Designing a nanobody against a DUF2490 protein

The target is a DUF2490 domain-containing protein from Croceicoccus mobilis.

Target sequence: MAGGFLLDPQTPVSVALTTRFREASSGKDQTLLRASTQRVLTRNVSTGLLLSYNRTSGSYEARPWQQFAVRWHGVVLRTQMEERLIEGADRAELRIRPRIQYGTRVARLYVVSSAEWTYRIQSHQRGDDSDPAYWRVSTSVSKPLWNGFEGAAGYMVMYRPRHGEPDRISHIPQITISRRF

Starting nanobody, numbered sequentially rather than by an antibody scheme: QVQLVESGGGLVQAGGSLRLSCAASGRPLYALNMGWFRQAQGKEREFVATIDGSDDSTYYTNSVKGRFTISRDDATNTVYLQMNSLKPEDTAIYYCAARPLNLFIPYNPYARYNYWGQGTQVTVSS

Modelled complex:
């Protein structure tokens, strides 16, 4: 089943490069290279596979993902199952990431807003079960560039409720370049 | 692979009407986002009308709103552009275009189209 998505020449492939900028107190800047593909199951339902490579100043990680999406009345409901293969970790971290998102046109720009909940099913460190969930809210604007590339600028707010410590809010501007093949 | 064949172009007097057809093959329309574009002599190709494959929402460039209607028929795998109240400024080669449906992001009417038909000439005389 999964091999059919990767070997089917009718299946579109997307590639994106994203840079996220973080305040020093909220983490390290990230660069993500991402490739994805999908298969349309119905006019409203798709499934897909993704592979990403994340780099920070202190580590590298790879992420294979599975995802499902439903679009209804202009709203996209997406759920991702993510494996994080983190440099130096005991084991893969497993996460589930339901998301809701909506897009609109503003003048000649395409704007997407989203809210996502992330739950850590399995930590990459054995015995670490603390604070398994957090939220992301983001907005991005995008514009077609040249030769089939698309550029986007986005802003994400991450909210991490924490047991025994103050809740953490992170503000993350980001830039993405992508192309569909 | 998707193949697109336009038909229905021709010469018409100002104020007249024309219906363009675009027969698609290779994939069903429900797996595609479809659109009509046009290119007048000496000008860049421009967006005319698009239809979202997931819910049939339609989008039009301002100069054709109220005059043109995009529609689709899944049984014949065909997209139409009904053009009413035609003006000489509508003279152009009209292209049918398609792209794969992408349900992991919201519909983006500005996104690139992958498949293009050969074009059909529409000429509106004054």
């Amino acid at each position: 089943m999964a091999g059919g998505f990767l070997l089917d020449p009718q299946t579109p492939v997307s590639v994106a490069l994203t840079t996220r900028f973080r305040e020093a107190s909220s983490g390290k800047d990230q660069t993500l290279l991402r490739a994805s593909t999908q298969r349309v199951l119905t006019r409203n339902v798709s499934t897909g596979l993704l592979l990403s490579y994340n780099r920070t100043s202190g580590s590298y990680e790879a992420r294979p993902w599975q995802q499902f999406a439903v679009r209804w009345h202009g709203v996209v409901l997406r759920t991702q199952m993510e494996e994080r293969l983190i440099e130096g970790a005991d084991r893969a971290e497993l996460r589930i990431r339901p998301r809701i998102q909506y897009g609109t046109r503003v003048a000649r720009l395409y704007v997407v807003s989203s809210a996502e909940w992330t739950y850590r099913i399995q930590s990459h460190q054995r015995g670490d079960d603390s604070d398994p969930a957090y939220w992301r809210v983001s907005t991005s604007v995008s514009k077609p560039l040249w030769n089939g590339f698309e550029g986007a600028a986005g802003y994400m707010v991450m909210y991490r409720p924490r047991h025994g410590e103050p809740d953490r809010i992170s503000h993350i501007p980001q830039i993405t370049i992508s192309r569909r093949f | 692979q998707v193949q697109l064949v336009e038909s229905g172009g021709g010469l018409v007097q100002a104020g007249g009407s024309l219906r363009l057809s675009c027969a698609a093959s290779g994939r069903p329309l429900y797996a595609l986002n479809m659109g009509w574009f046009r290119q007048a002599q000496g000008k860049e190709r421009e967006f005319v009308a698009t239809i979202d494959g997931s819910d049939d929402s339609t989008y039009y460039t301002n100069s054709v709103k109220g005059r043109f209607t995009i529609s689709r028929d899944d049984a014949t795998n065909t997209v139409y552009l009904q053009m009413n109240s035609l003006k000489p400024e509508d003279t152009a080669i009209y292209y049918c275009a398609a792209r794969p449906l992408n349900l992991f992001i919201p519909y983006n009417p500005y996104a690139r189209y992958n498949y293009w038909g050969q074009g059909t000439q529409v000429t509106v005389s004054s």

All structures and effects described here are computed, not measured, and real binding may differ.

What does A31L do in the binder's CDR1 loop, where Ala31 rests against target Val40?

Prediction: The substitution is predicted to be beneficial and is carried forward. Leu31 keeps that contact and also reaches target Pro9 and Gln10, while binder Tyr30 gains a hydrogen bond to Gln10. The larger hydrophobic side chain probably fills space that alanine leaves open, outweighing the backbone hydrogen bonds lost at binder Ser54.

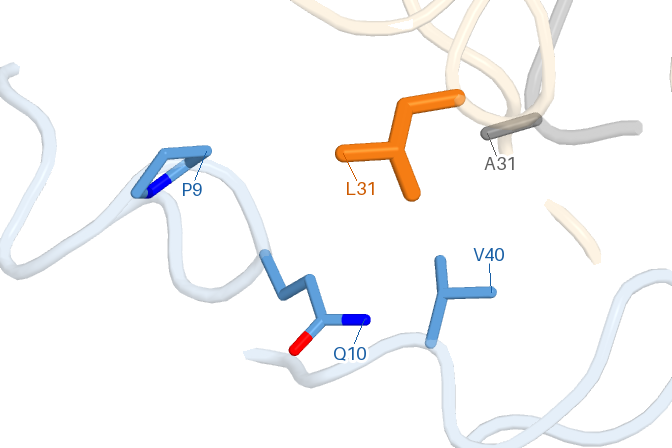
A31L beside target Pro9, Gln10 and Val40, with the old side chain gray, the new one orange and target residues blue. In every panel, a dashed line is a polar contact in that particular model; a bond that most other predictions lack is treated as absent in the text.

In CDR3, binder Asn108 lies against target Tyr110. What happens with N108A?

Prediction: This design is predicted to destabilize the complex greatly and is dropped. Ala108 still touches that tyrosine, but binder Tyr30 and Ser54 lose hydrogen bonds while others form elsewhere. The local contacts do not explain so large an effect; perhaps the asparagine amide helps shape the loop.

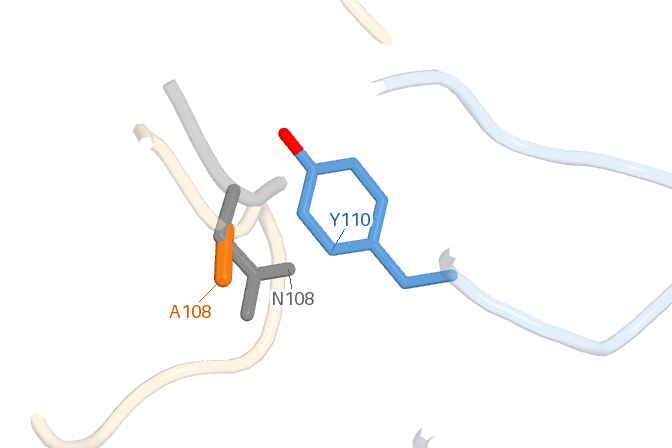
N108A next to target Tyr110.

How do F104I and Y107R fare together? Binder Phe104 sits among the target's strands, touching Gln38, Ser46, Thr47, Gln67, Phe68, Ala69 and Arg78. Binder Tyr107 makes a backbone hydrogen bond to target Tyr110.

Prediction: The pair is predicted to be deleterious and is not kept. Arg107 preserves the backbone bond, as Ile104 does with target Gln101, but the isoleucine nestles against only Gln38 and Gln67. A small branched side chain probably covers this surface less well than a ring, though Arg107 may share the blame.

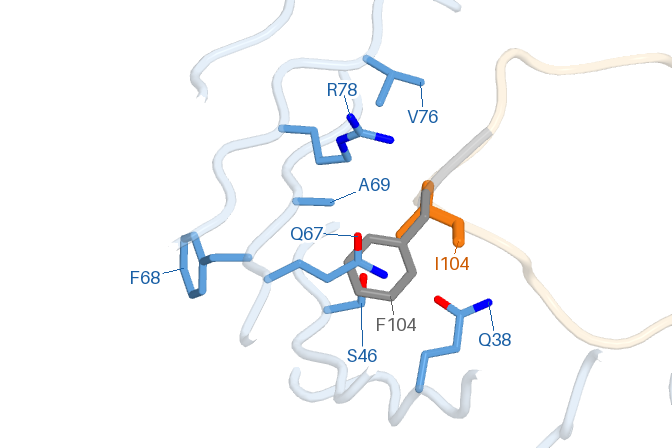
F104I among target Gln38, Ser46, Gln67, Phe68, Ala69 and Arg78.

What about G53Q in CDR2 with Y107F? Binder Gly53 and Tyr107 make backbone hydrogen bonds to target Arg43 and Tyr110, respectively.

Prediction: Together they are predicted to stabilize the complex, giving the best design so far. Both bonds persist, Gln53 now leans on target Arg43, and binder Leu101 and Leu103 gain backbone hydrogen bonds to target Gln38. These additions may account for the gain, but this design cannot separate the two substitutions.

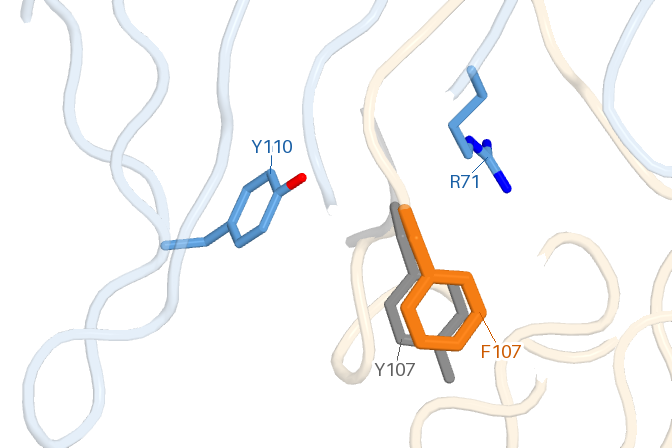
Y107F with target Arg71 and Tyr110.

Binder Asp55, in CDR2, only grazes target Arg43 and His73. What follows from D55F?

Prediction: The change is predicted to be deleterious, so Asp55 stays. Phe55 reaches target Asn44 and Trp72, but neighboring binder Ser54 rearranges its contacts, and the backbone bonds from binder Leu101 and Leu103 to target Gln38 disappear. Accommodating the ring may shift the binder at the expense of CDR3.

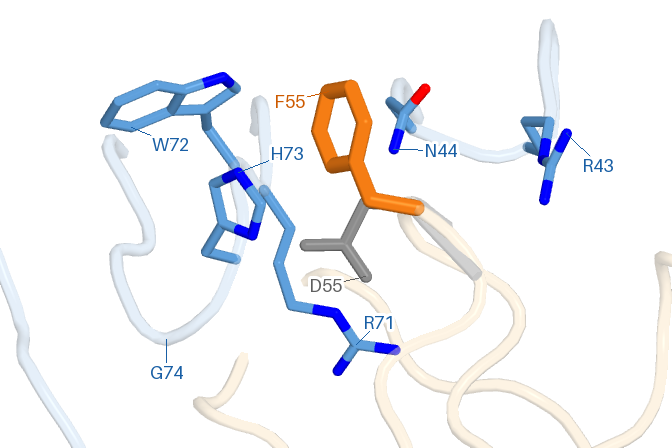
D55F near target Arg43, Asn44, Trp72 and His73.

What is the effect of I105Y, where binder Ile105 holds target Arg71 through a backbone hydrogen bond?

Prediction: It is predicted to be neutral and is not adopted. Tyr105 makes the same bond and adds no contact. A main-chain interaction can plausibly tolerate either side chain.

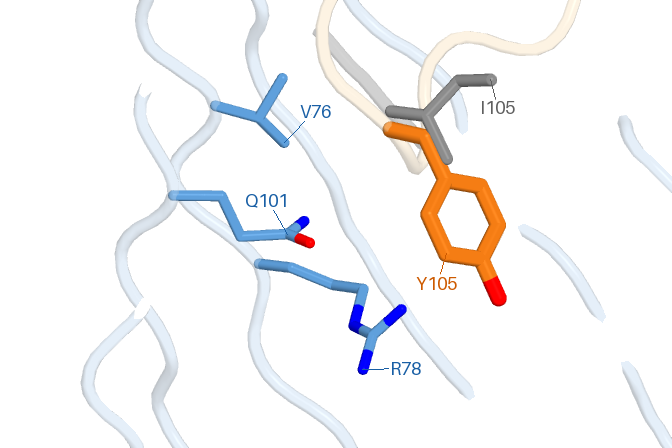
I105Y with target Val76, Arg78 and Gln101.

Late in CDR3, binder Arg112 lies against target Arg180. How does R112P compare?

Prediction: Proline is predicted to be beneficial and joins the best design so far. Pro112 settles against target Pro144, Gly148 and Glu150, while in CDR1 Gly26 and Arg27 gain contacts with target Gln10, and Leu31 with target Pro12. Removing a positive charge beside a target arginine may help, as may stiffening the loop.

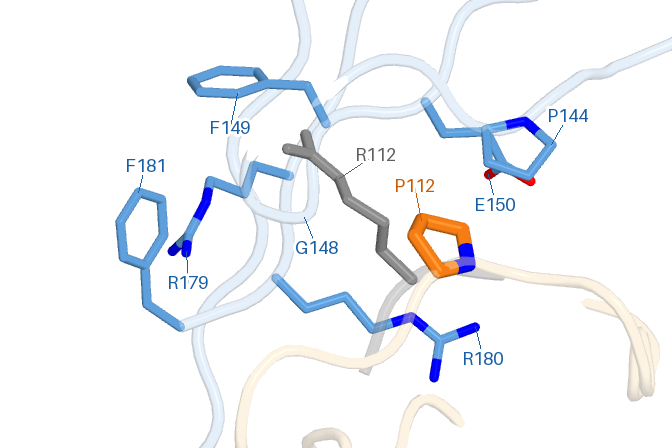
R112P among target Pro144, Gly148, Glu150, Arg179 and Arg180.

What does P109T do nearby, where binder Pro109 rests on target Tyr110?

Prediction: It is predicted to be strongly deleterious and is discarded. The binder can no longer be placed reliably on the target, so there are no new contacts to interpret. Proline restricts the backbone, and CDR3 may depend on that restriction for its shape.

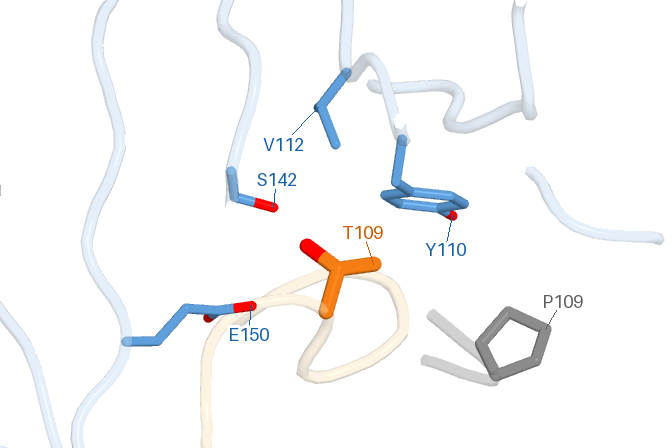
P109T laid onto the earlier design's pose, with target Tyr110, Val112, Ser142 and Glu150.

What happens when L103Q is paired with F104L? Binder Leu103 touches target Asn44, Val45, Ser46 and Arg71, beside the broad strand surface covered by binder Phe104.

Prediction: The combination is predicted to destabilize the complex and is set aside. Gln103 forms hydrogen bonds with target Thr42, Arg43 and Ser46, while Leu104 touches only Gln67 and Arg78. The pair's backbone bonds to target Gln38 and Gln101 are lost. Polar groups must shed water to bond at an interface, so the new bonds may not repay the lost hydrophobic contact.

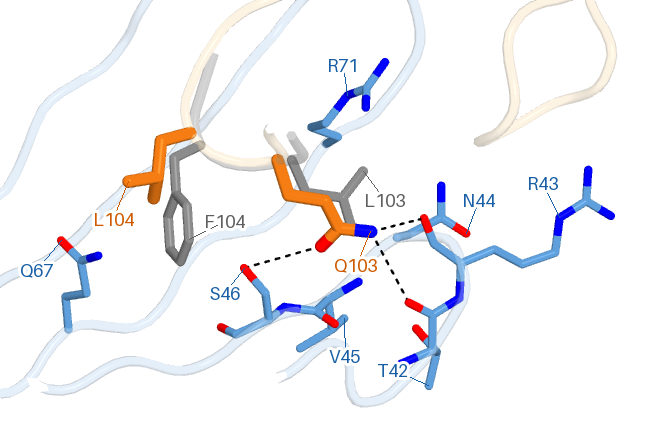
L103Q and F104L with target Thr42, Arg43, Ser46, Gln67 and Arg71.

Binder Asp52 forms a salt bridge with target Arg71, and binder Leu101 a backbone hydrogen bond with target Gln38. What comes of D52Y with L101F?

Prediction: This design is predicted to be highly deleterious, and neither substitution is kept. Phe101 retains the bond and reaches target Val40 and Arg71, but Tyr52 finds no lasting partner, and binder Gln53 and Ser54 lose contacts. Losing the salt bridge is a plausible cause, although the bulkier Phe101 could contribute.

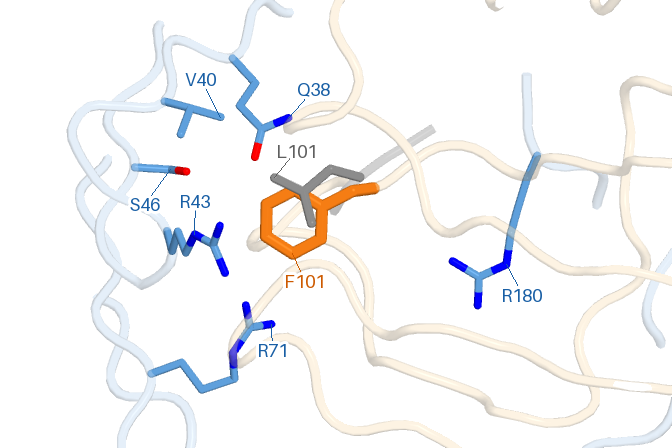
L101F near target Gln38, Val40 and Arg71.

How does G26N affect CDR1, where binder Gly26 makes a backbone hydrogen bond to target Gln10?

Prediction: The effect is predicted to be neutral, and glycine remains. Asn26 only brushes Gln10, and binder Arg27 loses its contact there too. This suggests that these particular contacts contribute little.

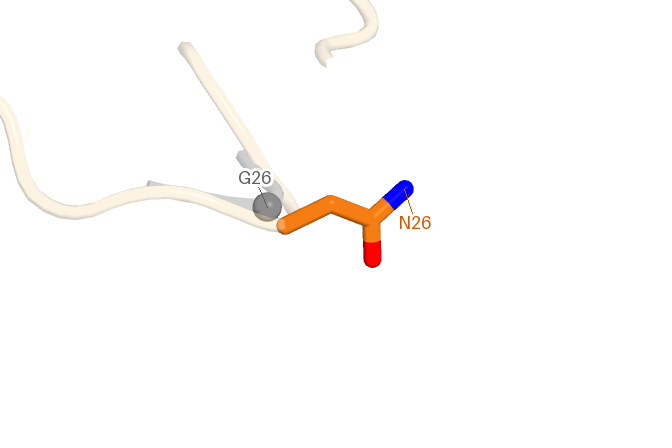
G26N, with no target residue close enough to be drawn.

Binder Phe107 makes a backbone hydrogen bond to target Tyr110. What if F107Y restores the original residue?

Prediction: The reversal is predicted to leave stability about the same, so Phe107 stays. Tyr107 keeps the bond and also touches target Arg71. The hydroxyl seems unimportant here, which points toward G53Q as the source of their earlier joint gain, although the design has since acquired Pro112.

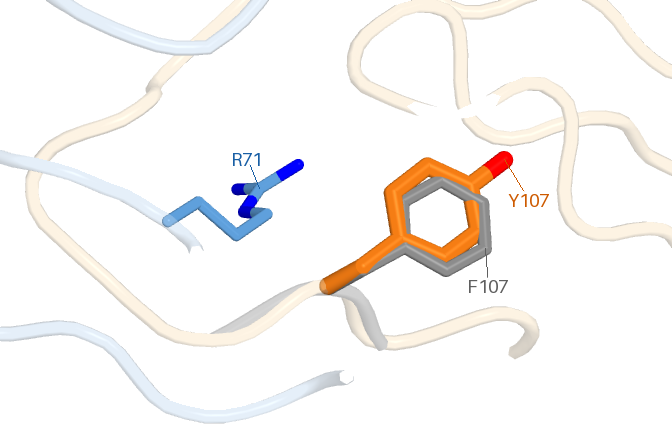
F107Y beside target Arg71.

What about Q53D, given that binder Gln53 both leans on target Arg43 and makes a backbone hydrogen bond to it?

Prediction: Aspartate is predicted to be neutral and is not taken up. Asp53 keeps only the backbone bond and forms no salt bridge, despite the opposite charges. Glutamine's extra contact therefore looks dispensable; perhaps either residue steadies the loop more than glycine does.

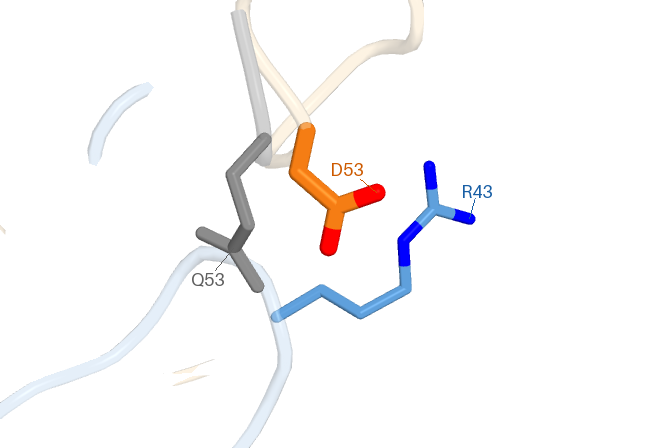
Q53D beside target Arg43.

How does S54G combine with P112R? Binder Ser54 contacts target Arg43 and Asn44, while binder Pro112 sits against target Pro144, Gly148 and Glu150.

Prediction: The two are predicted to be deleterious and are dropped. Gly54 hardly reaches its former partners. Arg112 keeps target Pro144 and bonds to the Leu145 backbone, but leaves Gly148 and Glu150. The result fits the earlier preference for proline, though a more flexible CDR2 may also cost something.

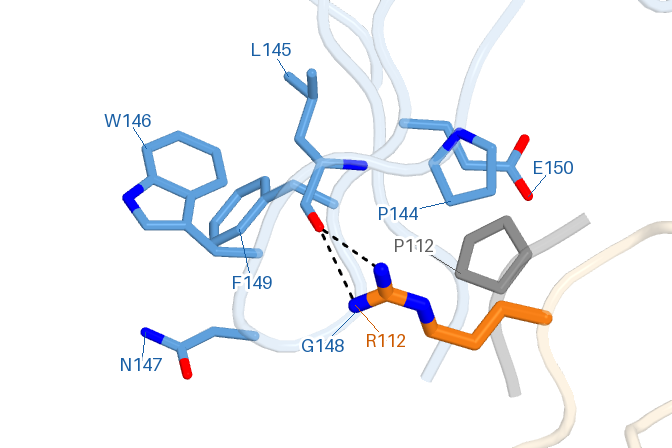
P112R with target Pro144, Leu145, Gly148 and Glu150.

The binder's own Tyr110 lies along target Arg105 and hydrogen bonds to it. What does Y110E do?

Prediction: This substitution is predicted to be neutral, and tyrosine is retained. Glu110 forms a salt bridge with Arg105, apparently an even trade for the aromatic contact and hydrogen bond.

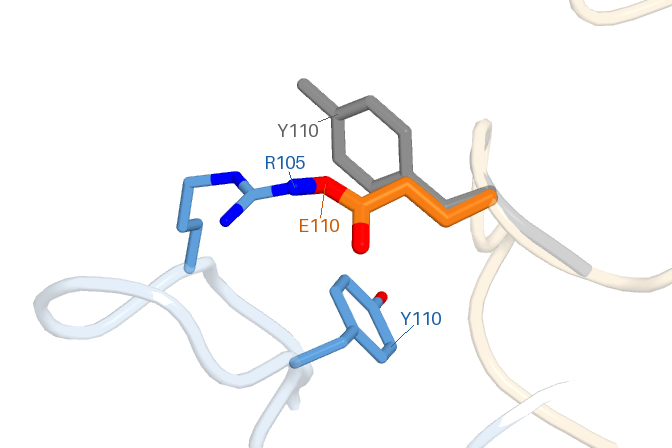
Binder Y110E with target Arg105 and Tyr110.

What results from R27N with F104H? Binder Arg27 touches target Gln10, and binder Phe104 spans the strands around target Ser46, Gln67 and Arg78.

Prediction: They are predicted to destabilize the complex relative to the best design so far. Asn27 just skims target Pro9. His104 hydrogen bonds to target Ser46 and Gln67 but loses Thr47, Phe68 and Arg78. As with isoleucine and leucine, reduced coverage is a likely cause, though position 104 is never changed alone.

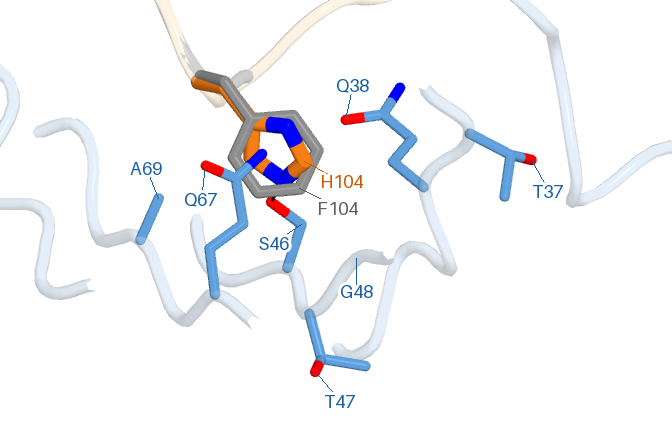
F104H among target Gln38, Ser46, Thr47, Gln67 and Ala69.

The best design overall carries A31L, G53Q, Y107F and R112P. It is predicted to form a far more favorable complex than the starting nanobody, with a confidently modelled interface.

Final sequence: QVQLVESGGGLVQAGGSLRLSCAASGRPLYLLNMGWFRQAQGKEREFVATIDQSDDSTYYTNSVKGRFTISRDDATNTVYLQMNSLKPEDTAIYYCAARPLNLFIPFNPYAPYNYWGQGTQVTVSS

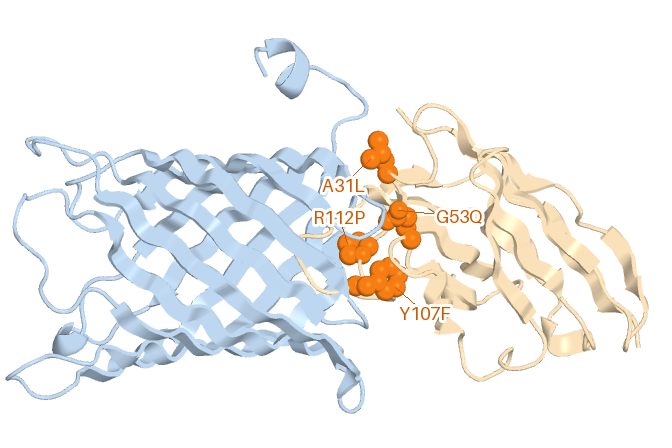
The whole final complex, with the target pale blue, the binder pale orange and side chains that differ from the start as orange spheres.

For this target, the predictions favor a firmly shaped CDR3 that lays hydrophobic side chains across the strands. Binder Leu103, Phe104 and Pro106 provide broad contact, although Pro106 is untested and the other two are changed only in pairs of substitutions. Single substitutions give clearer support for Asn108, Pro109 and Pro112, and for leucine over alanine at position 31. In CDR2, the acidic Asp52 and Asp56 pair with target Arg71 and Arg43 and look worth keeping, though neither is tested alone.

There is more freedom at binder positions 26, 53, 105 and 107, which bond through the backbone, and at 110, where either tyrosine or glutamate suits target Arg105. The predictions argue against alanine at 108, threonine at 109, arginine at 112 and phenylalanine at 55, and more tentatively against a smaller or more polar residue at 104 or the loss of the acid at 52.